The target is a putative calcium-binding hemolysin protein from Cyanophyceae, possibly a single domain of it: MTLSLLSILPAVDDVLFNFAQSDGFWANLAIAFGTSYDVVKATELQQQWKSRNFSQIPPIEVLSDEVLGTANGAYSSSTNKIYLSASFLNTASSAAIVNVILEEIGHYVDAQINGSSLLGMVR

The starting design is a 74-residue minibinder: MKIINLSKDRGKAFLAALYLSEIEKNNGKISEEKLEEFREIVKDAGPFKLEDNELYVYQREGDTLKLVKRYKLN

Structure prediction before any mutation:
Amino acid sequence: MTLSLLSILPAVDDVLFNFAQSDGFWANLAIAFGTSYDVVKATELQQQWKSRNFSQIPPIEVLSDEVLGTANGAYSSSTNKIYLSASFLNTASSAAIVNVILEEIGHYVDAQINGSSLLGMVR
Amino acid sequence: MKIINLSKDRGKAFLAALYLSEIEKNNGKISEEKLEEFREIVKDAGPFKLEDNELYVYQREGDTLKLVKRYKLN
């Protein structure tokens, strides 16, 4: 791994902290997730991040390409874990790694505020 | 303009919203590098349209999309 995950995670935390503190948090959350999400759960997430409490962010597990396939990252609501490709971590820029982690955190947020099966049921 | 179902790519939609929050904080100013990243994020995901340095942002209301933000970038 060319870059330590430990050196990358503070940048992820800063993005979440800044978003939670932003005046546009609720408007932009609604753009991402619609207007019918669980506001109580969303408020809990906002307050956690505003206080720099990231203990509920799913842990990251690094997997080989044999297990993860061609994906750079994934999130599973059943295990509540973020998975990253070892190959991706060894070859990607720090900015690309941060964005993949944030994308998977987006799936975690969706699971928290909309539930895991809401996407399929809407269709 | 393409109407994209946000329920199919909530991870990318969230990432786009984070970039949008930064754009708002900086009054539409965005580096060329970040603008190219944003273009890649939104071209296949989320209710965004980026055309001629203008960013159009839509919000899903039931089965329709409503224009809710427009930014002149840089």
């Amino acid at each position: 791994m060319t870059l330590s995950l430990l050196s990358i995670l503070p940048a992820v935390d800063d993005v979440l902290f800044n978003f939670a503190q932003s005046d546009g948090f609720w408007a932009n959350l609604a753009i991402a997730f619609g207007t019918s999400y669980d506001v109580v759960k969303a408020t809990e997430l906002q307050q956690q991040w505003k206080s720099r409490n990231f203990s509920q962010i799913p842990p990251i597990e690094v997997l080989s390409d044999e297990v993860l396939g061609t994906a750079n990252g994934a999130y599973s609501s059943s295990t509540n874990k973020i998975y990253l490709s070892a190959s991706f971590l060894n070859t990607a820029s720090s900015a690309a790694i941060v964005n993949v982690i944030l994308e998977e955190i987006g799936h975690y947020v969706d699971a928290q505020i909309n539930g895991s099966s809401l996407l399929g049921m809407v269709r | 303009m393409k109407i994209i179902n946000l329920s199919k790519d909530r991870g990318k939609a969230f990432l786009a919203a984070l970039y949008l929050s930064e754009i708002e904080k900086n009054n539409g100013k965005i580096s060329e590098e970040k603008l190219e990243e944003f273009r890649e994020i939104v071209k296949d995901a989320g209710p965004f349209k980026l055309e001629d340095n203008e960013l159009y942002v839509y919000q899903r209301e039931g089965d329709t999309l409503k224009l809710v933000k427009r930014y002149k970038l840089n």

The site is mostly helical. Target residues Val15, Leu16, Phe19, Phe33, Trp49, Leu102 and Ile105 form a hydrophobic surface, met by Phe14, Leu15 and Leu18 from the binder's first helix. The binder's strands cover target Ile31, while target Asn28, Asn99, Glu103 and Asp110 offer polar partners. All structures and outcomes here are model predictions, and experiments might show something different.

## Trial 1: positions 18 and 69

Mutating Leu18 to Arg and Lys69 to Ser gives a poorer predicted binder than the starting design, which remains the working design. Arg18 still meets target Val15 and Leu102 and hydrogen-bonds to Asn99, but gives up leucine's contact with Phe19. Ser69 loses the lysine's hydrogen bond to target Asn28 and its contact with Ile31. Binder Tyr19 also loses its hydrogen bond to target Asn99. Either mutation could be responsible.

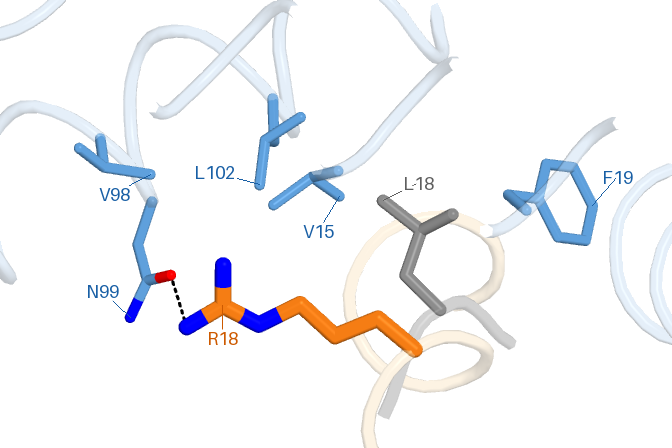
Leu18 to Arg near target Val15, Phe19, Asn99 and Leu102, with the old side chain gray, the new one orange and target residues blue. Each close-up shows one of several predicted models, with close polar atoms joined by dashes; some don't hold up in repeat predictions, and the text doesn't count them.

## Trial 2: positions 14 and 69

With Phe14 to Arg and Lys69 to Ala, the design is a far poorer predicted binder, with no reliable placement on the target. Phe14 ordinarily nestles among target Leu16, Phe19, Phe33, Trp49, Ile105 and Gly106. Burying a charge there is probably costly, although the simultaneous loss of Lys69 prevents a firm attribution.

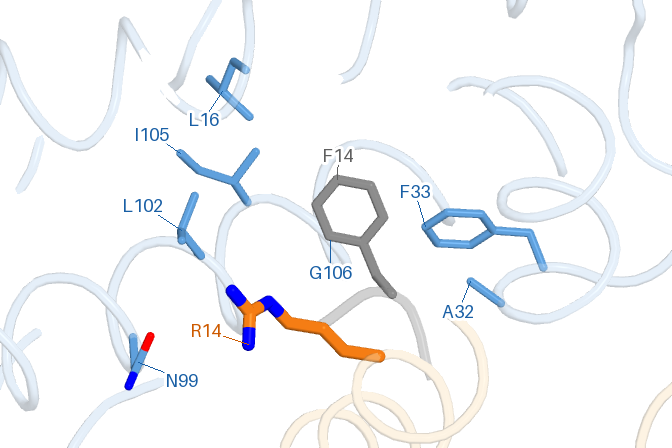
Phe14 to Arg, with target Leu16, Phe33, Leu102, Ile105 and Gly106.

## Trial 3: position 5

Asn5 to Trp leaves predicted binding essentially unchanged and is not kept. Neither side chain makes lasting contact with the target from this binder loop, so the large ring apparently finds nothing useful to cover.

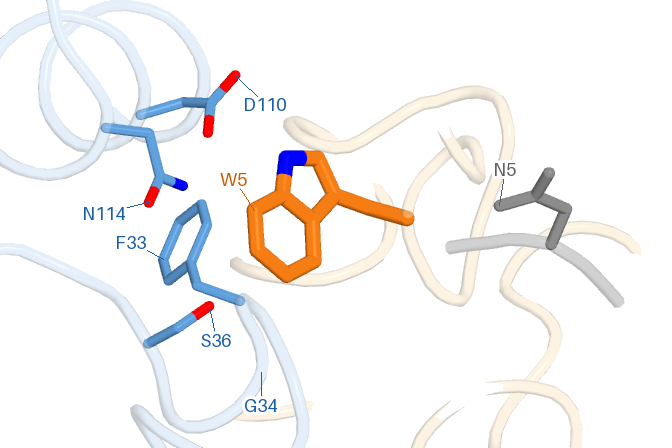
Asn5 to Trp near target Phe33, Asp110 and Asn114, with the old binder overlaid on the new pose.

## Trial 4: position 14

Phe14 to Leu, on its own, makes a poorer predicted binder and is set aside. Leucine retains target Phe19, Phe33, Ile105 and Gly106 but no longer reaches Leu16 or Trp49. Hydrophobic character alone seems insufficient here: the pocket appears to need the length and broad face of the aromatic ring.

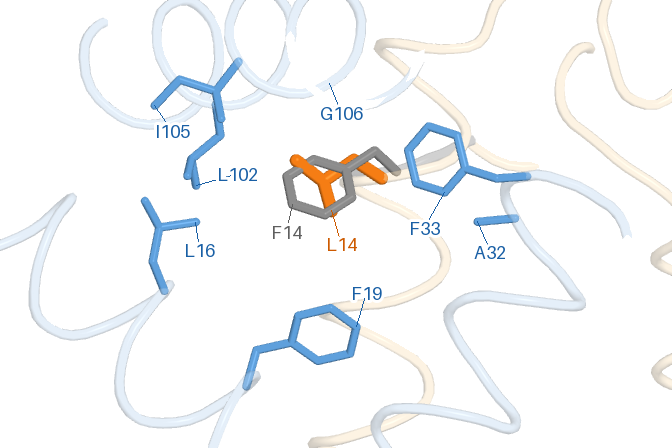
Phe14 to Leu among target Leu16, Phe19, Phe33, Ile105 and Gly106.

## Trial 5: positions 11 and 69

A far poorer predicted binder results from Gly11 to Tyr with Lys69 to Gln. Gly11, in the first helix, only grazes target Glu103, Gly106 and His107. In the variant the binder shifts, Tyr11 just brushes Glu103, and binder Arg10 loses its packing against target Phe33 and Asp110. There may be no room for a ring at position 11, but Gln69 also drops the lysine's target contacts. Neither mutation is kept.

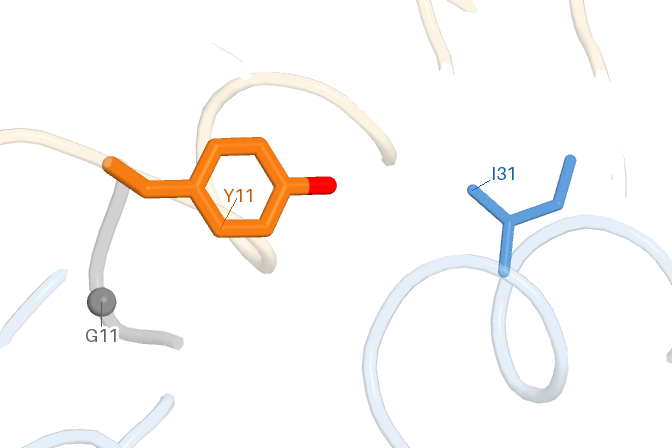
Gly11 to Tyr, with target Ile31 drawn and the old binder overlaid on the new pose.

## Trial 6: positions 10 and 12

Arg10 to Met together with Lys12 to Gly yields a comparable predicted binder, and the working design stands. Met10 lies against target Phe33 and Asp110, without arginine's salt bridge to Asp110 or its hydrogen bonds to the Ala32 and Phe33 backbone. Gly12 forfeits the salt bridge to target Glu103. These charge pairs seem to add little, perhaps because water competes for them.

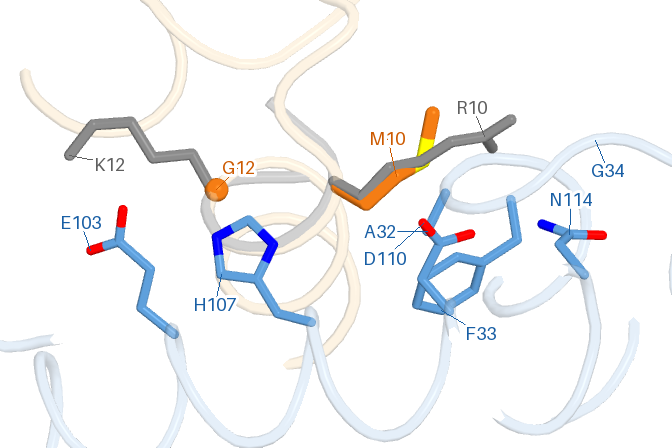
Arg10 to Met and Lys12 to Gly, with target Ala32, Phe33, Glu103 and Asp110.

## Trial 7: positions 10 and 24

Changing Arg10 to Gln and Glu24 to Ile produces a far poorer predicted binder, whose position on the target is uncertain. Isoleucine cannot replace the hydrogen bond from Glu24, on the first helix, to target Asn28. Since trial 6 tolerates losing the arginine, suspicion falls on position 24, though a specific problem with Gln10 remains possible.

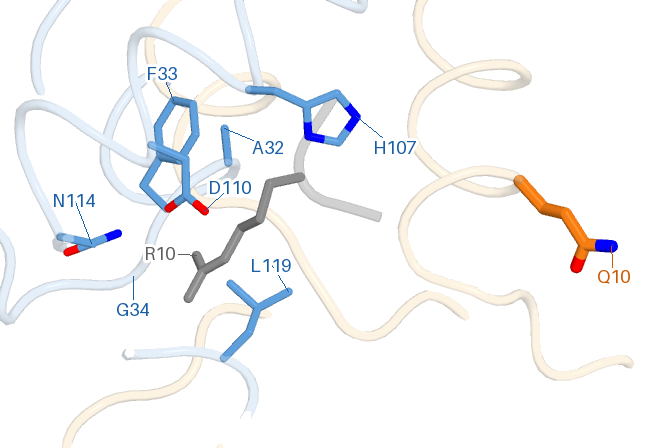
Arg10 to Gln near target Ala32, Phe33 and Asp110, with the variant overlaid on the earlier design's pose.

## Trial 8: position 15

The single mutation Leu15 to Phe gives a poorer predicted binder and is dropped. Both side chains rest on target Asn99 and Leu102, so the ring gains no new partner. Meanwhile binder Tyr19, one helical turn away, loses its hydrogen bond to Asn99. The extra bulk probably disturbs that neighboring interaction.

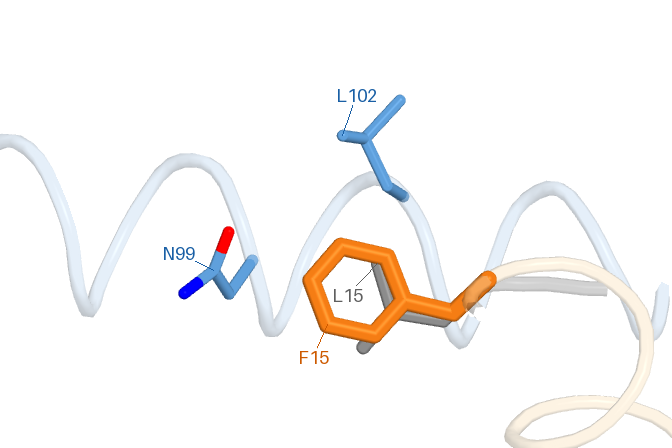
Leu15 to Phe beside target Asn99 and Leu102.

## Trial 9: positions 10 and 17

Arg10 to Asn plus Ala17 to Arg makes a far poorer predicted binder, and no dependable bound arrangement emerges. Ala17 sits on the first helix against target Asn28, where a long, charged side chain may not fit. Asparagine is also a weak helix former, so position 10 could share the blame.

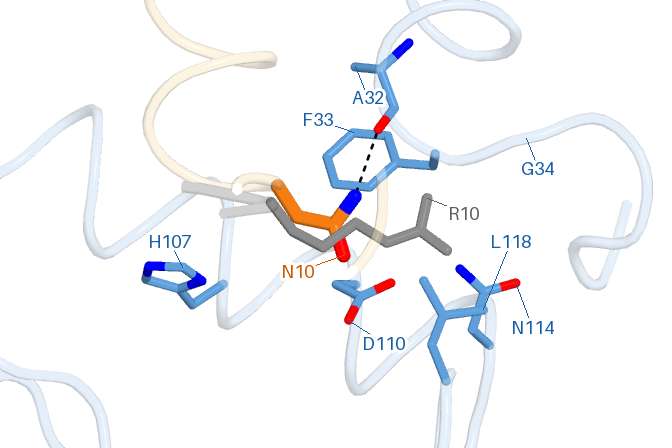
Arg10 to Asn, with target Ala32, Phe33, His107 and Asp110.

## Trial 10: position 17

With Ala17 to Val, the design is a far better predicted binder and becomes the working design. Alanine touches only target Asn28, whereas valine keeps that contact and extends to Ile31 and Ala32. Its added methyl groups probably fill a small gap, burying nonpolar surface without crowding it. As the only mutation, it accounts for the gain.

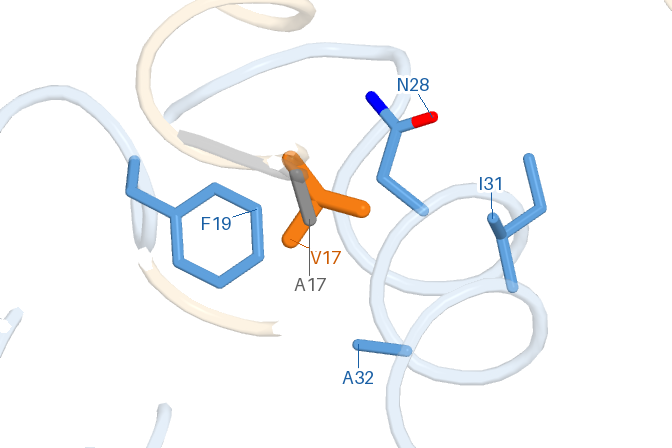
Ala17 to Val among target Phe19, Asn28, Ile31 and Ala32.

## Trial 11: positions 4 and 36

Ile4 to Glu and Glu36 to Lys together give a better predicted binder, and both join Val17 in the working design. Position 4 is in a loop and position 36 in the second helix, and neither has a persistent target contact before or after. The interface contacts do not explain this gain.

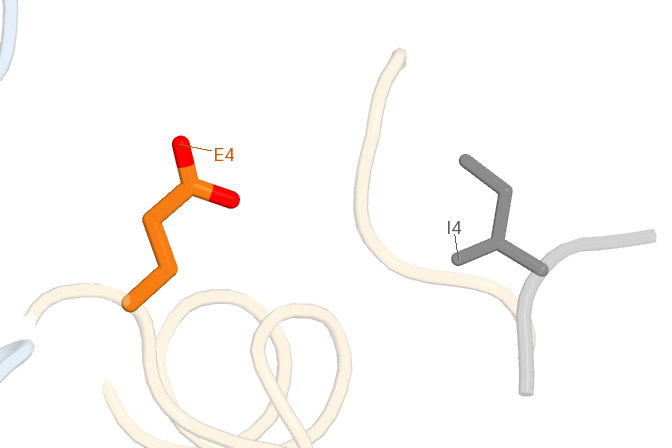
Ile4 to Glu, with the old binder overlaid on the new pose and no target residue near enough to draw.

## Trial 12: positions 15 and 17

Mutating both Leu15 and Val17 to Gln makes a poorer predicted binder than the working design. Gln15 hydrogen-bonds to the backbone of target Asn99 and touches Glu103, but leaves Leu102. Gln17 keeps target Asn28 and trades Ile31 and Ala32 for Phe19. The hydrogen bond from binder Tyr19 to target Asn99 disappears too. The new polar contact apparently cannot repay these losses, and leucine and valine stay.

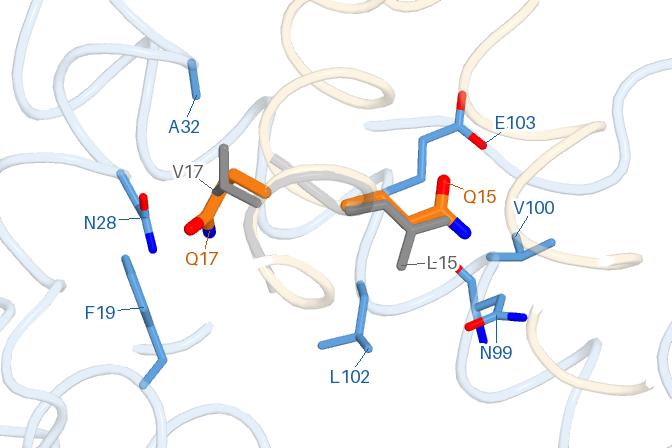
Leu15 to Gln and Val17 to Gln, with target Phe19, Asn28, Ala32, Asn99, Leu102 and Glu103.

## Trial 13: positions 45 and 47

A better predicted binder comes from Ala45 to Leu with Pro47 to Gln, and both loop mutations enter the working design. Gln47 preserves proline's packing against target Ile31 and adds a hydrogen bond to its backbone, something proline has no donor for. Binder Val68 also comes into contact with Ile31. Position 45 stays clear of the target, making Gln47 the more visible explanation, though the mutations are not tested separately.

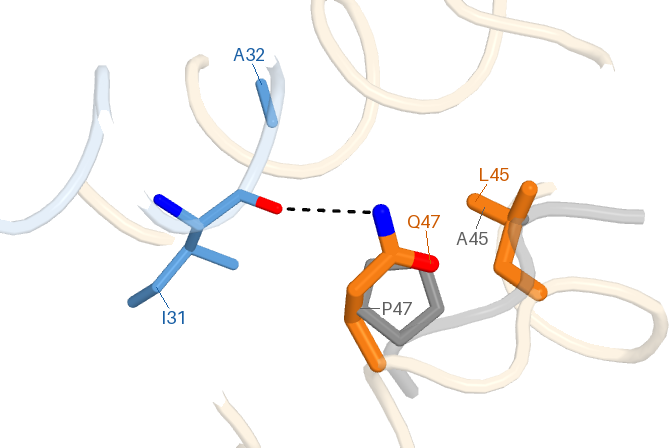
Pro47 to Gln and Ala45 to Leu, with target Ile31 and Ala32.

## Trial 14: positions 18 and 41

Leu18 to Asp with Ile41 to Leu is a far poorer predicted binder and is discarded. The short, charged Asp18 scarcely reaches target Val15 and Leu102 and loses Phe19. Further along the helix, binder Leu20 and Glu24 lose target Asn28, and binder Ser21 stops packing against Phe19. Position 41, in the second helix, is off the interface. As with arginine in trial 1, a charge probably suits this hydrophobic patch badly.

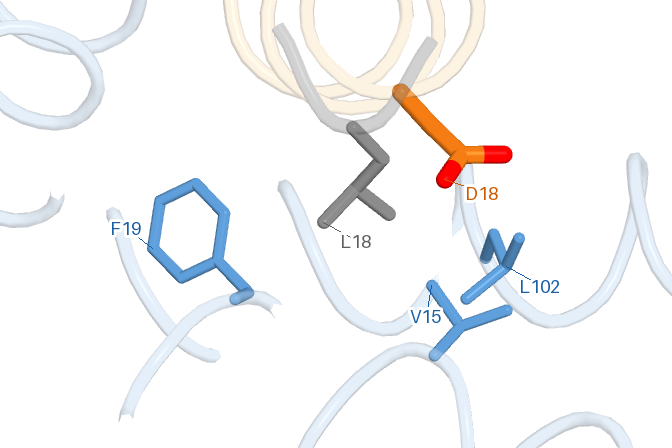
Leu18 to Asp near target Val15, Phe19 and Leu102.

## Trial 15: positions 10 and 61

Predicted binding holds about level with Arg10 to Glu and Glu61 to Asp, and neither is adopted. Glu10 touches target Phe33, His107 and Asp110, replacing the salt bridge with a like charge close to Asp110. Position 61, on the second strand, has no regular target partner. Tolerance of a charge reversal strengthens the inference that the salt bridge is dispensable.

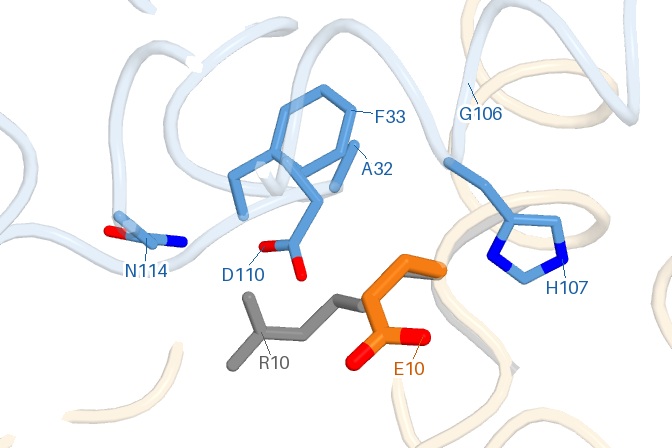
Arg10 to Glu, with target Phe33, His107 and Asp110.

## Trial 16: positions 15 and 58

Combining Leu15 to Phe with Tyr58 to Lys gives a poorer predicted binder, so the working design is retained. Phe15 meets target Asn99 and Leu102, and binder Tyr19 again loses its hydrogen bond to Asn99. Either residue at strand position 58 merely skims target Ile31. The resemblance to trial 8 points toward Phe15, despite new contacts from binder Ile3 to target Tyr83 and binder Val17 to target Phe19.

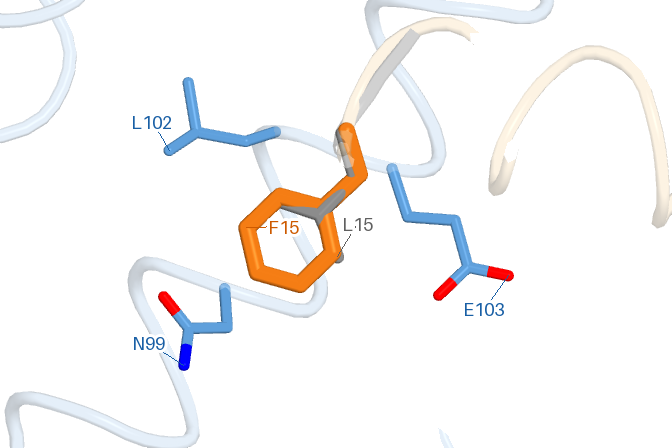
Leu15 to Phe alongside target Asn99, Leu102 and Glu103.

## Trial 17: positions 57 and 60

Val57 to Ile and Arg60 to Leu, both on the second strand, make a similar predicted binder and are not carried forward. Ile57 covers target Ile31 as valine does, and position 60 remains at the fringe of target Thr35. The extra carbon at position 57 finds no new partner.

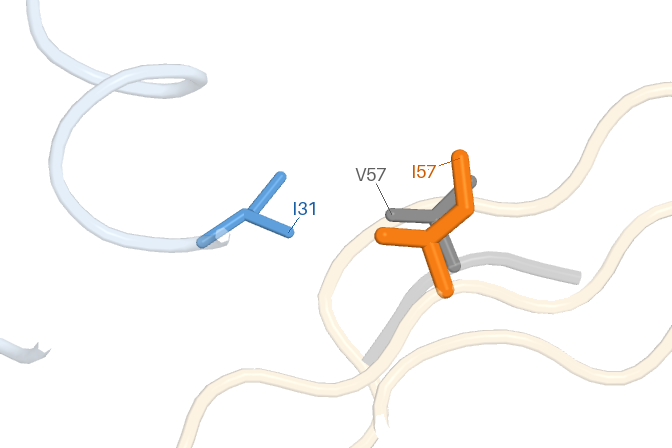
Val57 to Ile next to target Ile31.

## Trial 18: positions 9 and 10

With Asp9 to Val and Arg10 to Ala, predicted binding is about the same, and the working design is unchanged. Val9 removes a loop charge near the similarly charged target Glu103. Ala10 touches target Asp110 but loses the salt bridge and all contact with Phe33. The effects could cancel, though trials 6 and 15 also suggest that arginine matters little here.

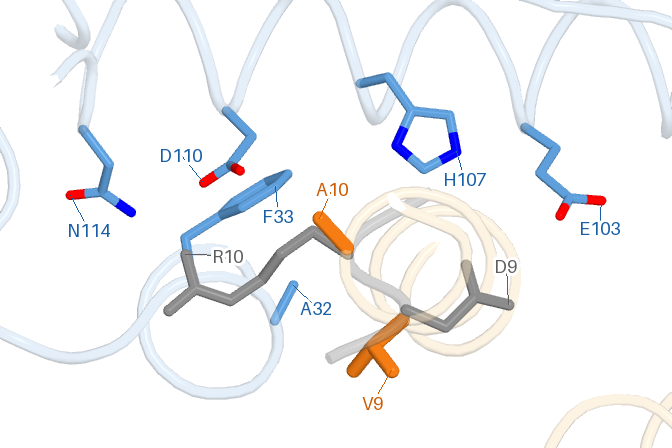
Asp9 to Val and Arg10 to Ala, with target Phe33, Glu103, His107 and Asp110.

## Trial 19: positions 37 and 47

Glu37 to Ala with Gln47 to Arg is neither a better nor a poorer predicted binder, and the pair is not kept. Arg47 maintains the packing and backbone hydrogen bond at target Ile31 and adds a bond to the Ala32 backbone, with no evident benefit. Position 37, in the second helix, has only marginal contact with target Asn99 either way.

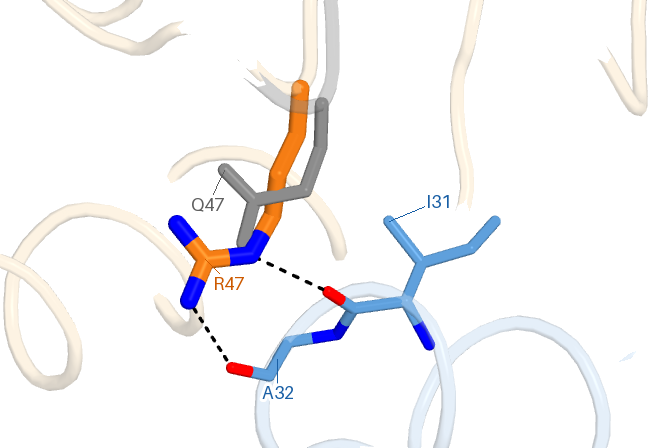
Gln47 to Arg beside target Ile31 and Ala32.

## The final design

The best design overall carries Ile4 to Glu, Ala17 to Val, Glu36 to Lys, Ala45 to Leu and Pro47 to Gln. It is a far better predicted binder than the start, with a confidently modelled interface.

Its sequence is: MKIENLSKDRGKAFLAVLYLSEIEKNNGKISEEKLKEFREIVKDLGQFKLEDNELYVYQREGDTLKLVKRYKLN

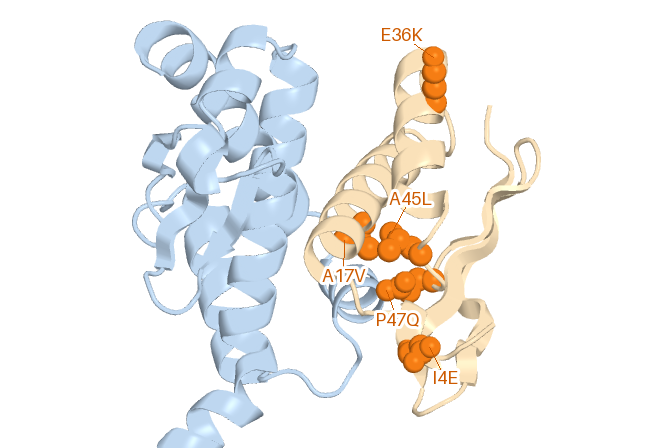
The final complex, with the target pale blue, the binder pale orange and side chains that differ from the start as orange spheres.

## What this target wants

The predictions favor a closely fitted hydrophobic face on the binder's first helix. That means an aromatic Phe14 reaching target Leu16 and Trp49, Leu15 against Leu102, Leu18 over Val15 and Phe19, and a compact Val17 beside Ile31 and Ala32.

Around this core, the favored designs keep hydrogen bonds from binder Tyr19 to target Asn99 and from binder Glu24 and Lys69 to target Asn28, though none is tested in isolation. Binder Phe48, Val57 and Val68 cover target Ile31, and glutamine or arginine at position 47 can bond to its backbone. The salt bridges from binder positions 10 and 12 appear optional.

The predictions argue against shrinking Phe14 or enlarging Leu15. Less certainly, because the evidence comes from paired mutations, they disfavor charges at binder positions 14 and 18, long polar side chains at 17, and bulk at 11.